Target, an anti-sigma factor antagonist from an unclassified Marinomonas (possibly one domain of it): MIMQTQYDEKKHALVIQIEGRFDFSCHKAFKDAYSSVESNCKFELDMTKVTYVDSSALGMLLLLRDYAGGDQGEIVLSHCNDAVEKILRIANFDRLFSLH

Starting nanobody: QVQLVESGGGLVQAGDSLRLSCAASGRTRAVLVFAWFRQAPGKEREFVAAILRYGGSTYYADSVRGRFTISKDNAKNTVNLRMNSLKSEDTAIYYCAASNIYNPETVRRPDEYDYWGQGTQVTVSS

The site combined a strand near the target's N terminus (I2 to Y7), nearby E9 and L14, and a helix face (K28, D32, A33, S35, S36) leading into a loop at V37. Numbering is sequential along each chain, with no antibody scheme, and all swaps are in the nanobody. All structures and binding effects here were computed, and none was measured.

At the start, CDR1's R27 formed a salt bridge with target E9, its A30 lay against target Y7, and its L32 against target T5, Q6 and L14. CDR2 covered the helix and loop. CDR3 ran along the strand, where its Y102 made a backbone hydrogen bond with target T5.

The first variant combined Y54G in CDR2 with E112A in CDR3, and it ranked higher. The tyrosine had rested on target S36, V37 and E38. Glycine instead formed a backbone hydrogen bond with target S36, while binder G55 lost its bond to target S35. Glycine's flexibility may have let the loop meet the helix end more comfortably. Position 112 had no steady contact either way, though the swaps were not separated. Both entered the working design.

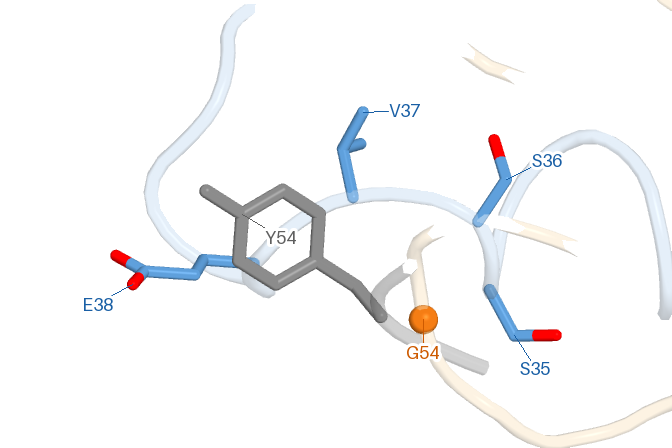
Y54G beside target S35, S36, V37 and E38, with the old side chain gray, the new residue orange and the target's residues blue. These views use one predicted model apiece and draw its polar contacts as dashes; only those that persist from model to model count as bonds in the text.

S57T in CDR2 gave a predicted gain and was kept. Serine had been hydrogen bonding to target K28 and D32, whereas threonine retained only the bond and packing with D32. The contacts don't explain the gain, although a beta-branched side chain may hold its hydroxyl more steadily toward the carboxylate.

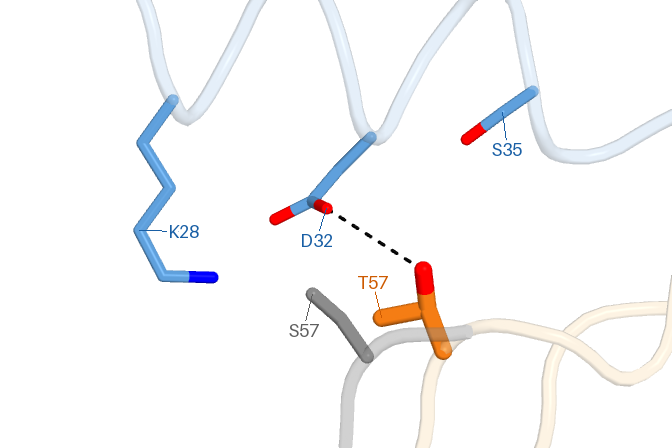
S57T with target K28, D32 and S35.

R53K with G54A, both in CDR2, came out behind in the prediction. Lysine lost arginine's packing on target V37, and alanine traded the backbone bond to target S36 for packing on S36 and V37. Binder G55 regained its bond to target S35, but binder L52 came away from target S36. Either swap could have been responsible.

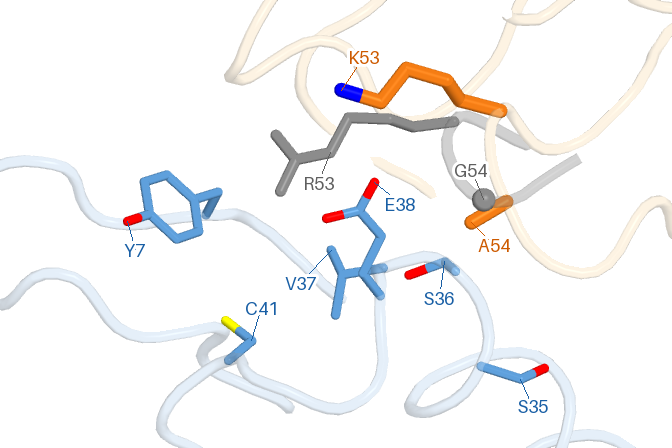
G54A and R53K near target S35, S36, V37 and E38.

With A30T in CDR1 and Y102W in CDR3, computed binding went down. Position 30, by now against target E9, stayed there, and binder R29 gained a salt bridge to that glutamate. Tryptophan kept the backbone bond to target T5, but its ring left T5 and lay on target A29, D32 and A33. Possibly it spanned strand and helix less well than tyrosine.

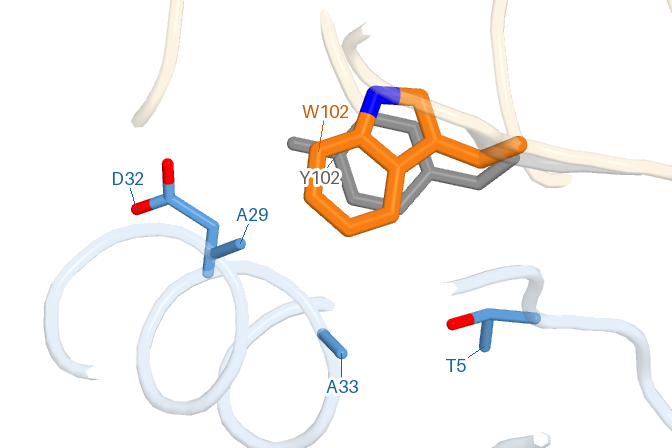
Y102W with target T5, A29, D32 and A33.

R53P plus E105L in CDR3 was inferior by the score. Proline gave up target V37 and only grazed S36, while position 105 stayed at the fringe of the site. Binder A30 and G55 gained contacts and L52 lost one. Leaving target V37 uncovered, or constraining CDR2 with proline, may have outweighed the additions.

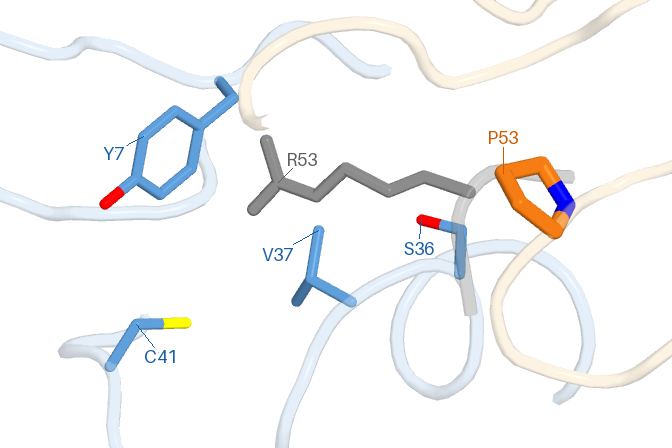
R53P near target Y7, S36, V37 and C41.

R29H, G54R and N103P, one swap per CDR, produced a large predicted loss. The complex could not be modelled reliably, so there were no new contacts to read. Binder R29 and N103 had only brushed the target in the working design, which makes the hydrogen-bonded G54 a plausible but unproven source of the trouble.

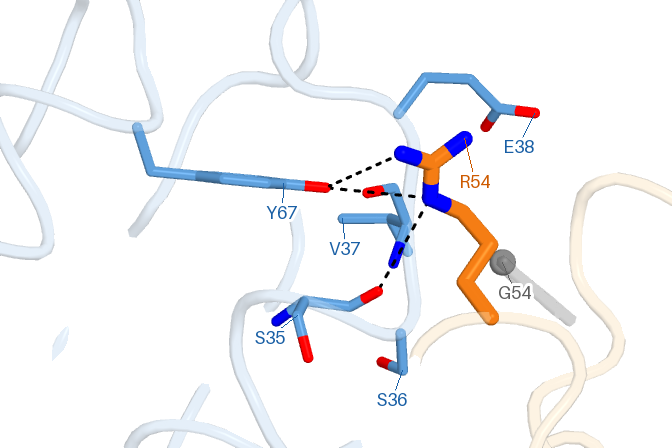
G54R with target S35, S36, V37 and E38.

R53M on its own ranked lower. Methionine made only glancing contact with target S36 and lost the packing on V37, although binder G55 recovered its bond to target S35. As with lysine and proline, that bond apparently did not make up for what was lost.

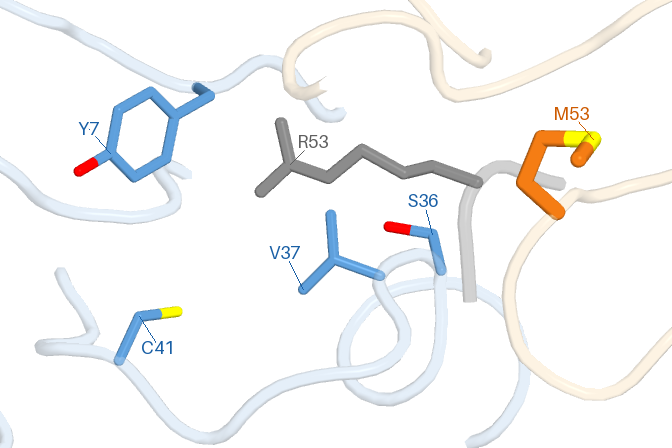
R53M beside target Y7, S36, V37 and C41.

Pairing L32V with G54E put the variant far behind in the prediction, without a dependable binding orientation. Valine may have been too short to reach target T5, Q6 and L14 as leucine had, and glutamate may have disturbed the backbone bond to target S36. Their effects could not be separated.

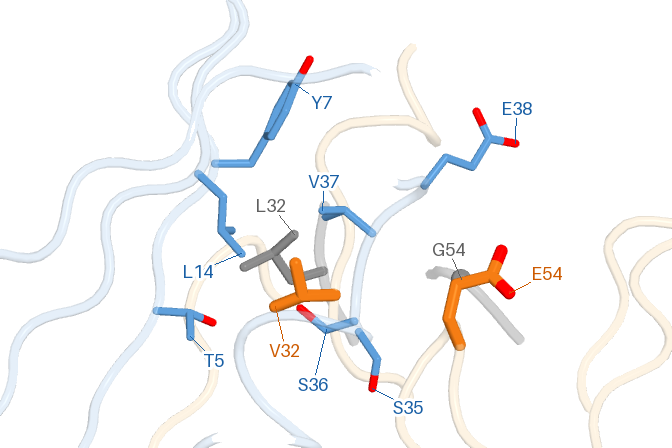
L32V and G54E with target T5, L14, S36 and V37.

A30G and V31T in CDR1, together with R53W, came out ahead in the prediction. The new residues touched little: glycine skimmed target Y7, threonine had no steady partner, and tryptophan grazed target S36. Elsewhere, binder R29 took over packing on target V37 and binder G55 bonded to target S35 again. Contacts with target E9 were lost, including binder R27's salt bridge, as were those of binder L32 with target Q6 and binder L52 with target S36.

Unlike the earlier swaps at 53, this combination kept target V37 covered while making both CDR2 backbone bonds, which may explain the gain. No single swap can take the credit, and all three joined the working design.

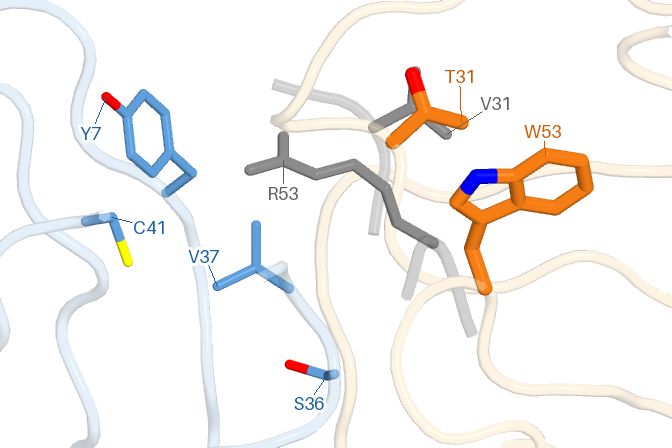
R53W and V31T near target Y7, S36, V37 and C41.

After T57S with I101T in CDR3, computed binding went down sharply. Serine still hydrogen bonded to target D32 but no longer packed against it, and threonine at 101 kept target Q4 while losing Q6. Binder L32 picked up target Q6 and S36. Both swaps removed nonpolar surface, and the earlier result at 57 suggests that the reversal contributed.

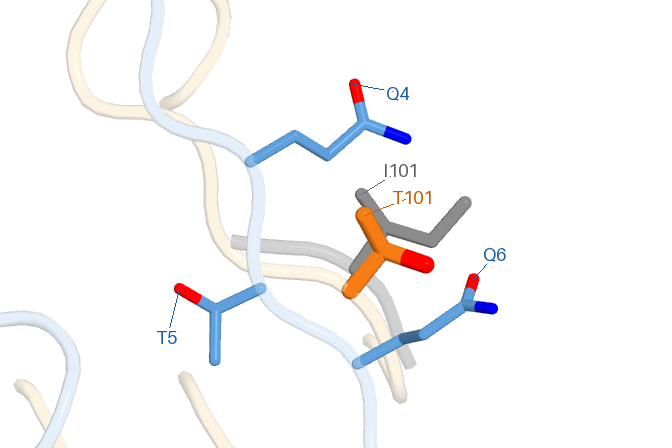
I101T with target Q4, T5 and Q6.

L32F with N100Q in CDR3 ranked far lower, and the nanobody's placement became uncertain. Leucine had fitted against target T5, L14 and V37, where a rigid ring may be too bulky. Asparagine had only lightly touched the target strand, but lengthening it could also have mattered.

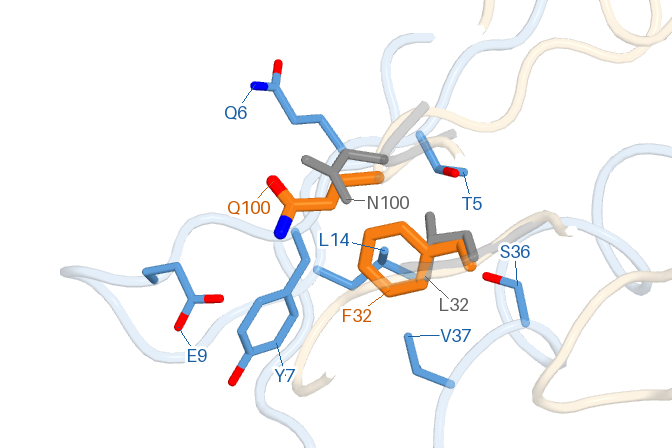
L32F and N100Q near target T5, Q6, Y7, L14 and V37.

The combination of G54S, G55K and N100Q was far inferior by the score and gave no trustworthy complex. The two glycines had supplied the backbone bonds to target S36 and S35. Glycine allows backbone angles that other residues resist, so side chains here may have distorted the turn, though N100Q clouds that reading.

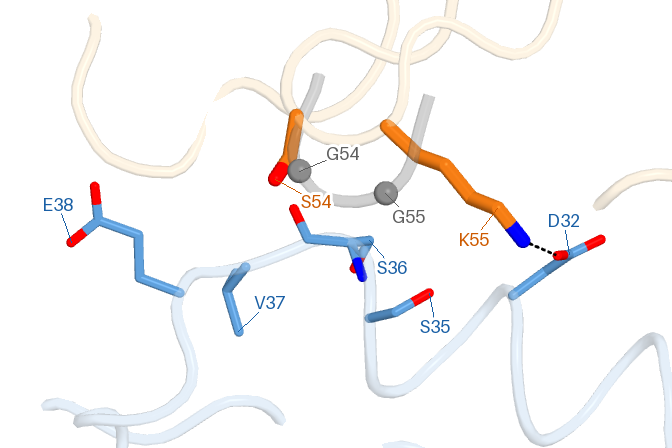
G54S and G55K with target D32, S35, S36 and V37.

L32W, G55S and T57N together brought a large predicted loss. Tryptophan made no steady contact where leucine had met target T5, L14 and V37. The new serine and asparagine both hydrogen bonded to target D32, but both CDR2 backbone bonds disappeared and binder R29 left target V37. Extra polar contact with the aspartate seemed a poor substitute.

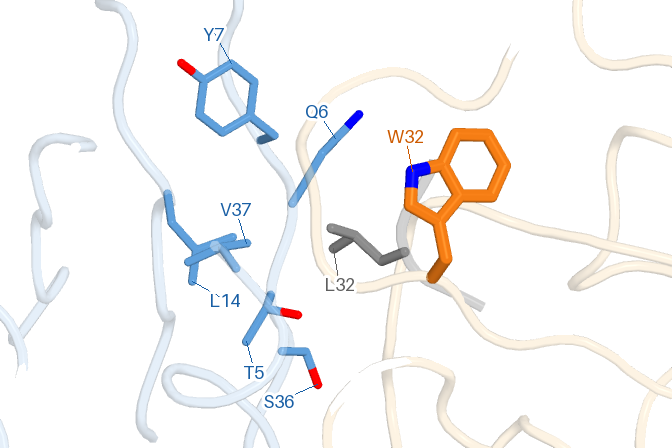
L32W beside target T5, Y7, L14 and V37.

A variant carrying R29E, T57H and P104M fell far behind in the prediction, with no reliable docking. Binder R29 had lain on target Y7 and V37, binder T57 had gripped target D32, and binder P104 had hardly reached target M3. Reversed charge near target E9, crowding at 57 or a looser CDR3 could each have contributed.

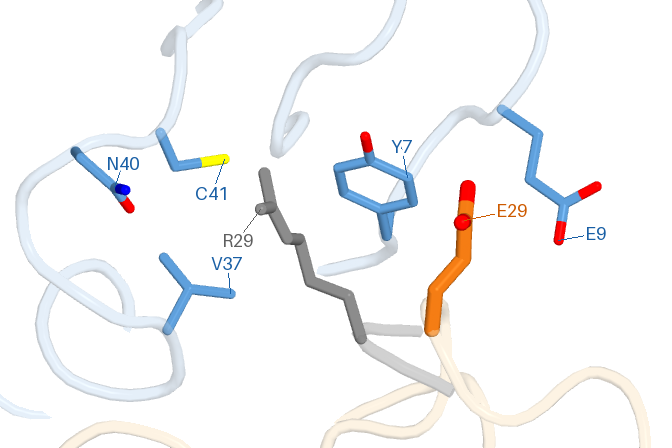
R29E with target Y7, E9, V37, N40 and C41.

L32Y alone ranked lower. Like tryptophan, tyrosine found no steady contact. Neighboring binder T31 stepped in against target T5 and L14 and hydrogen bonded to target S36, but both CDR2 backbone bonds went, along with binder R29's contact with target V37. This suggests that the spot suited leucine better than an aromatic ring.

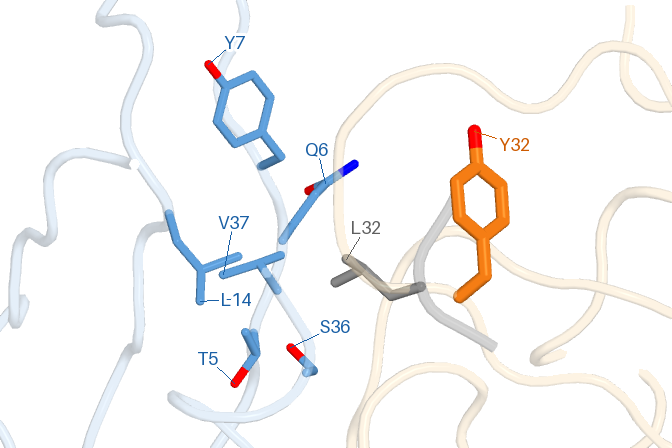
L32Y near target T5, L14, S36 and V37.

With Y102I as the only swap, computed binding dropped steeply. The backbone bond to target T5 survived, but packing on target T5, D32 and A33 vanished, and binder R29 slipped off target V37. The likely lesson is that the ring's reach from strand to helix mattered, beyond the backbone pairing.

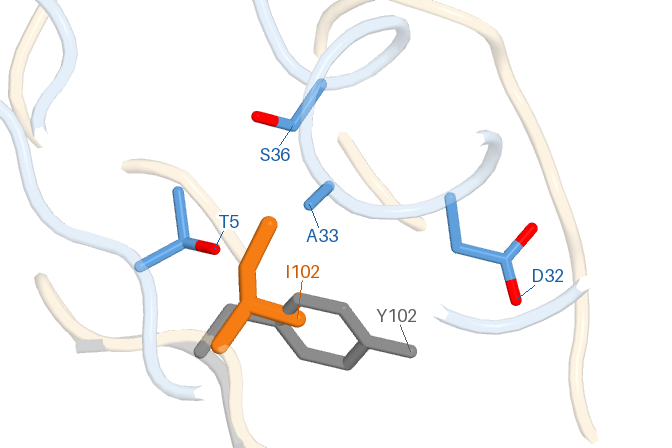
Y102I with target T5, D32, A33 and S36.

G30D, G54R and Y102I in combination ranked far lower, leaving no credible model of the complex. Y102I had been costly alone, and replacing two glycines with charged residues may have added strain near target Y7 and S36.

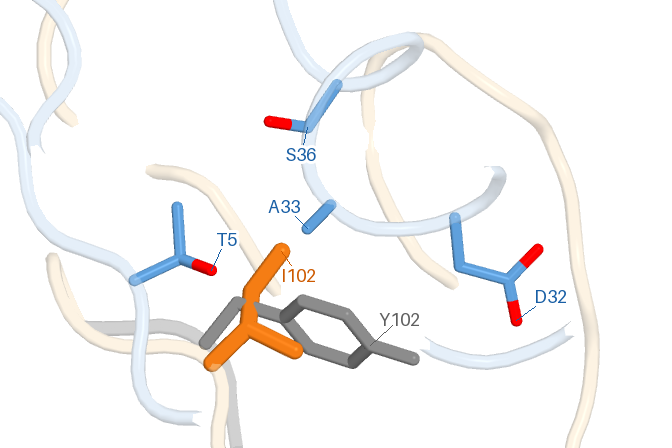
Y102I shown against target T5, D32, A33 and S36.

G54S with Y102E was a large predicted loss, and the binding geometry was unresolved. In the previous arrangement, glutamate would have removed the ring and put a negative charge beside target D32. Serine may also have upset the backbone bond to target S36.

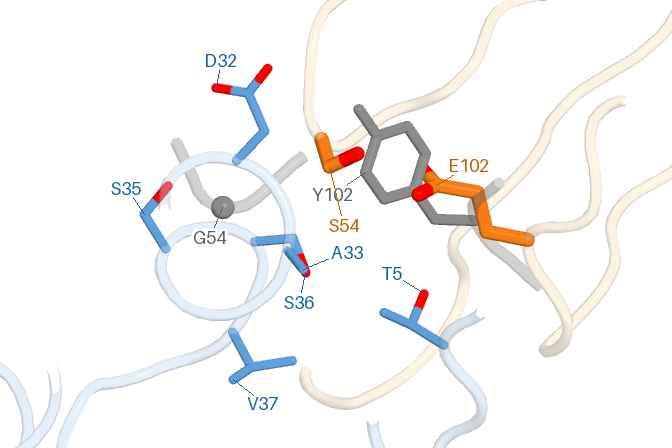
Y102E and G54S near target T5, D32, A33 and S36.

L52F in CDR2 was far inferior by the score. Leucine had sat against target D32, and with phenylalanine the nanobody could not be placed with confidence. The larger ring probably crowded a helix face already shared with binder T57 and Y102.

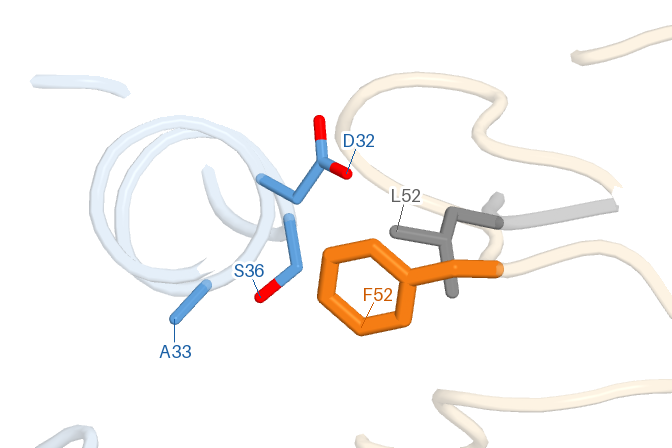
L52F with target D32, A33 and S36.

The best design overall carried A30G, V31T, R53W, Y54G, S57T and E112A. It ranked far higher than the start, and its interface was predicted with confidence.

Final nanobody: QVQLVESGGGLVQAGDSLRLSCAASGRTRGTLVFAWFRQAPGKEREFVAAILWGGGTTYYADSVRGRFTISKDNAKNTVNLRMNSLKSEDTAIYYCAASNIYNPETVRRPDAYDYWGQGTQVTVSS

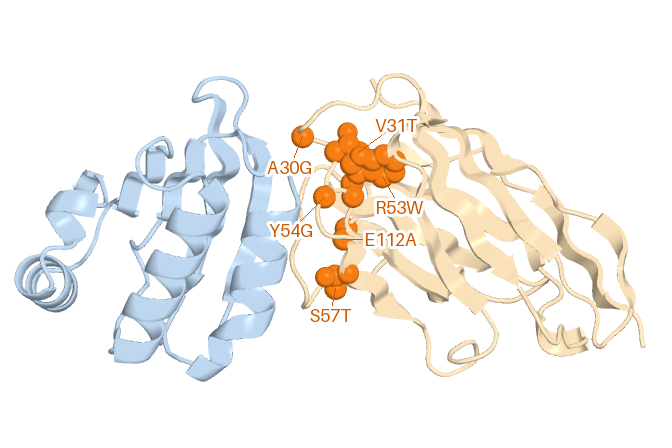
The whole final complex, with the target pale blue, the nanobody pale orange and side chains that differ from the start as orange spheres.

For this target, the predictions favored a binder that held strand and helix together. In CDR3, that meant tyrosine at 102, pairing with the backbone of target T5 and laying its ring on target D32 and A33. Binder I101 packed on target Q4 and Q6, and binder N103 hydrogen bonded to target Q4. In CDR1, it meant leucine at 32 against target T5, L14 and V37, with binder R29 covering target Y7 and V37. In CDR2, it meant leucine at 52 and threonine at 57 on target D32, plus glycines at 54 and 55 for backbone bonds to target S36 and S35.

The clearest things to avoid, judging by single swaps, were aromatic rings at binder positions 32 and 52 and isoleucine in place of the ring at 102. Replacing either CDR2 glycine was also consistently disfavored, though always alongside other swaps. A salt bridge to target E9 appeared dispensable, so the predictions put snug packing and backbone hydrogen bonds ahead of that charge pairing.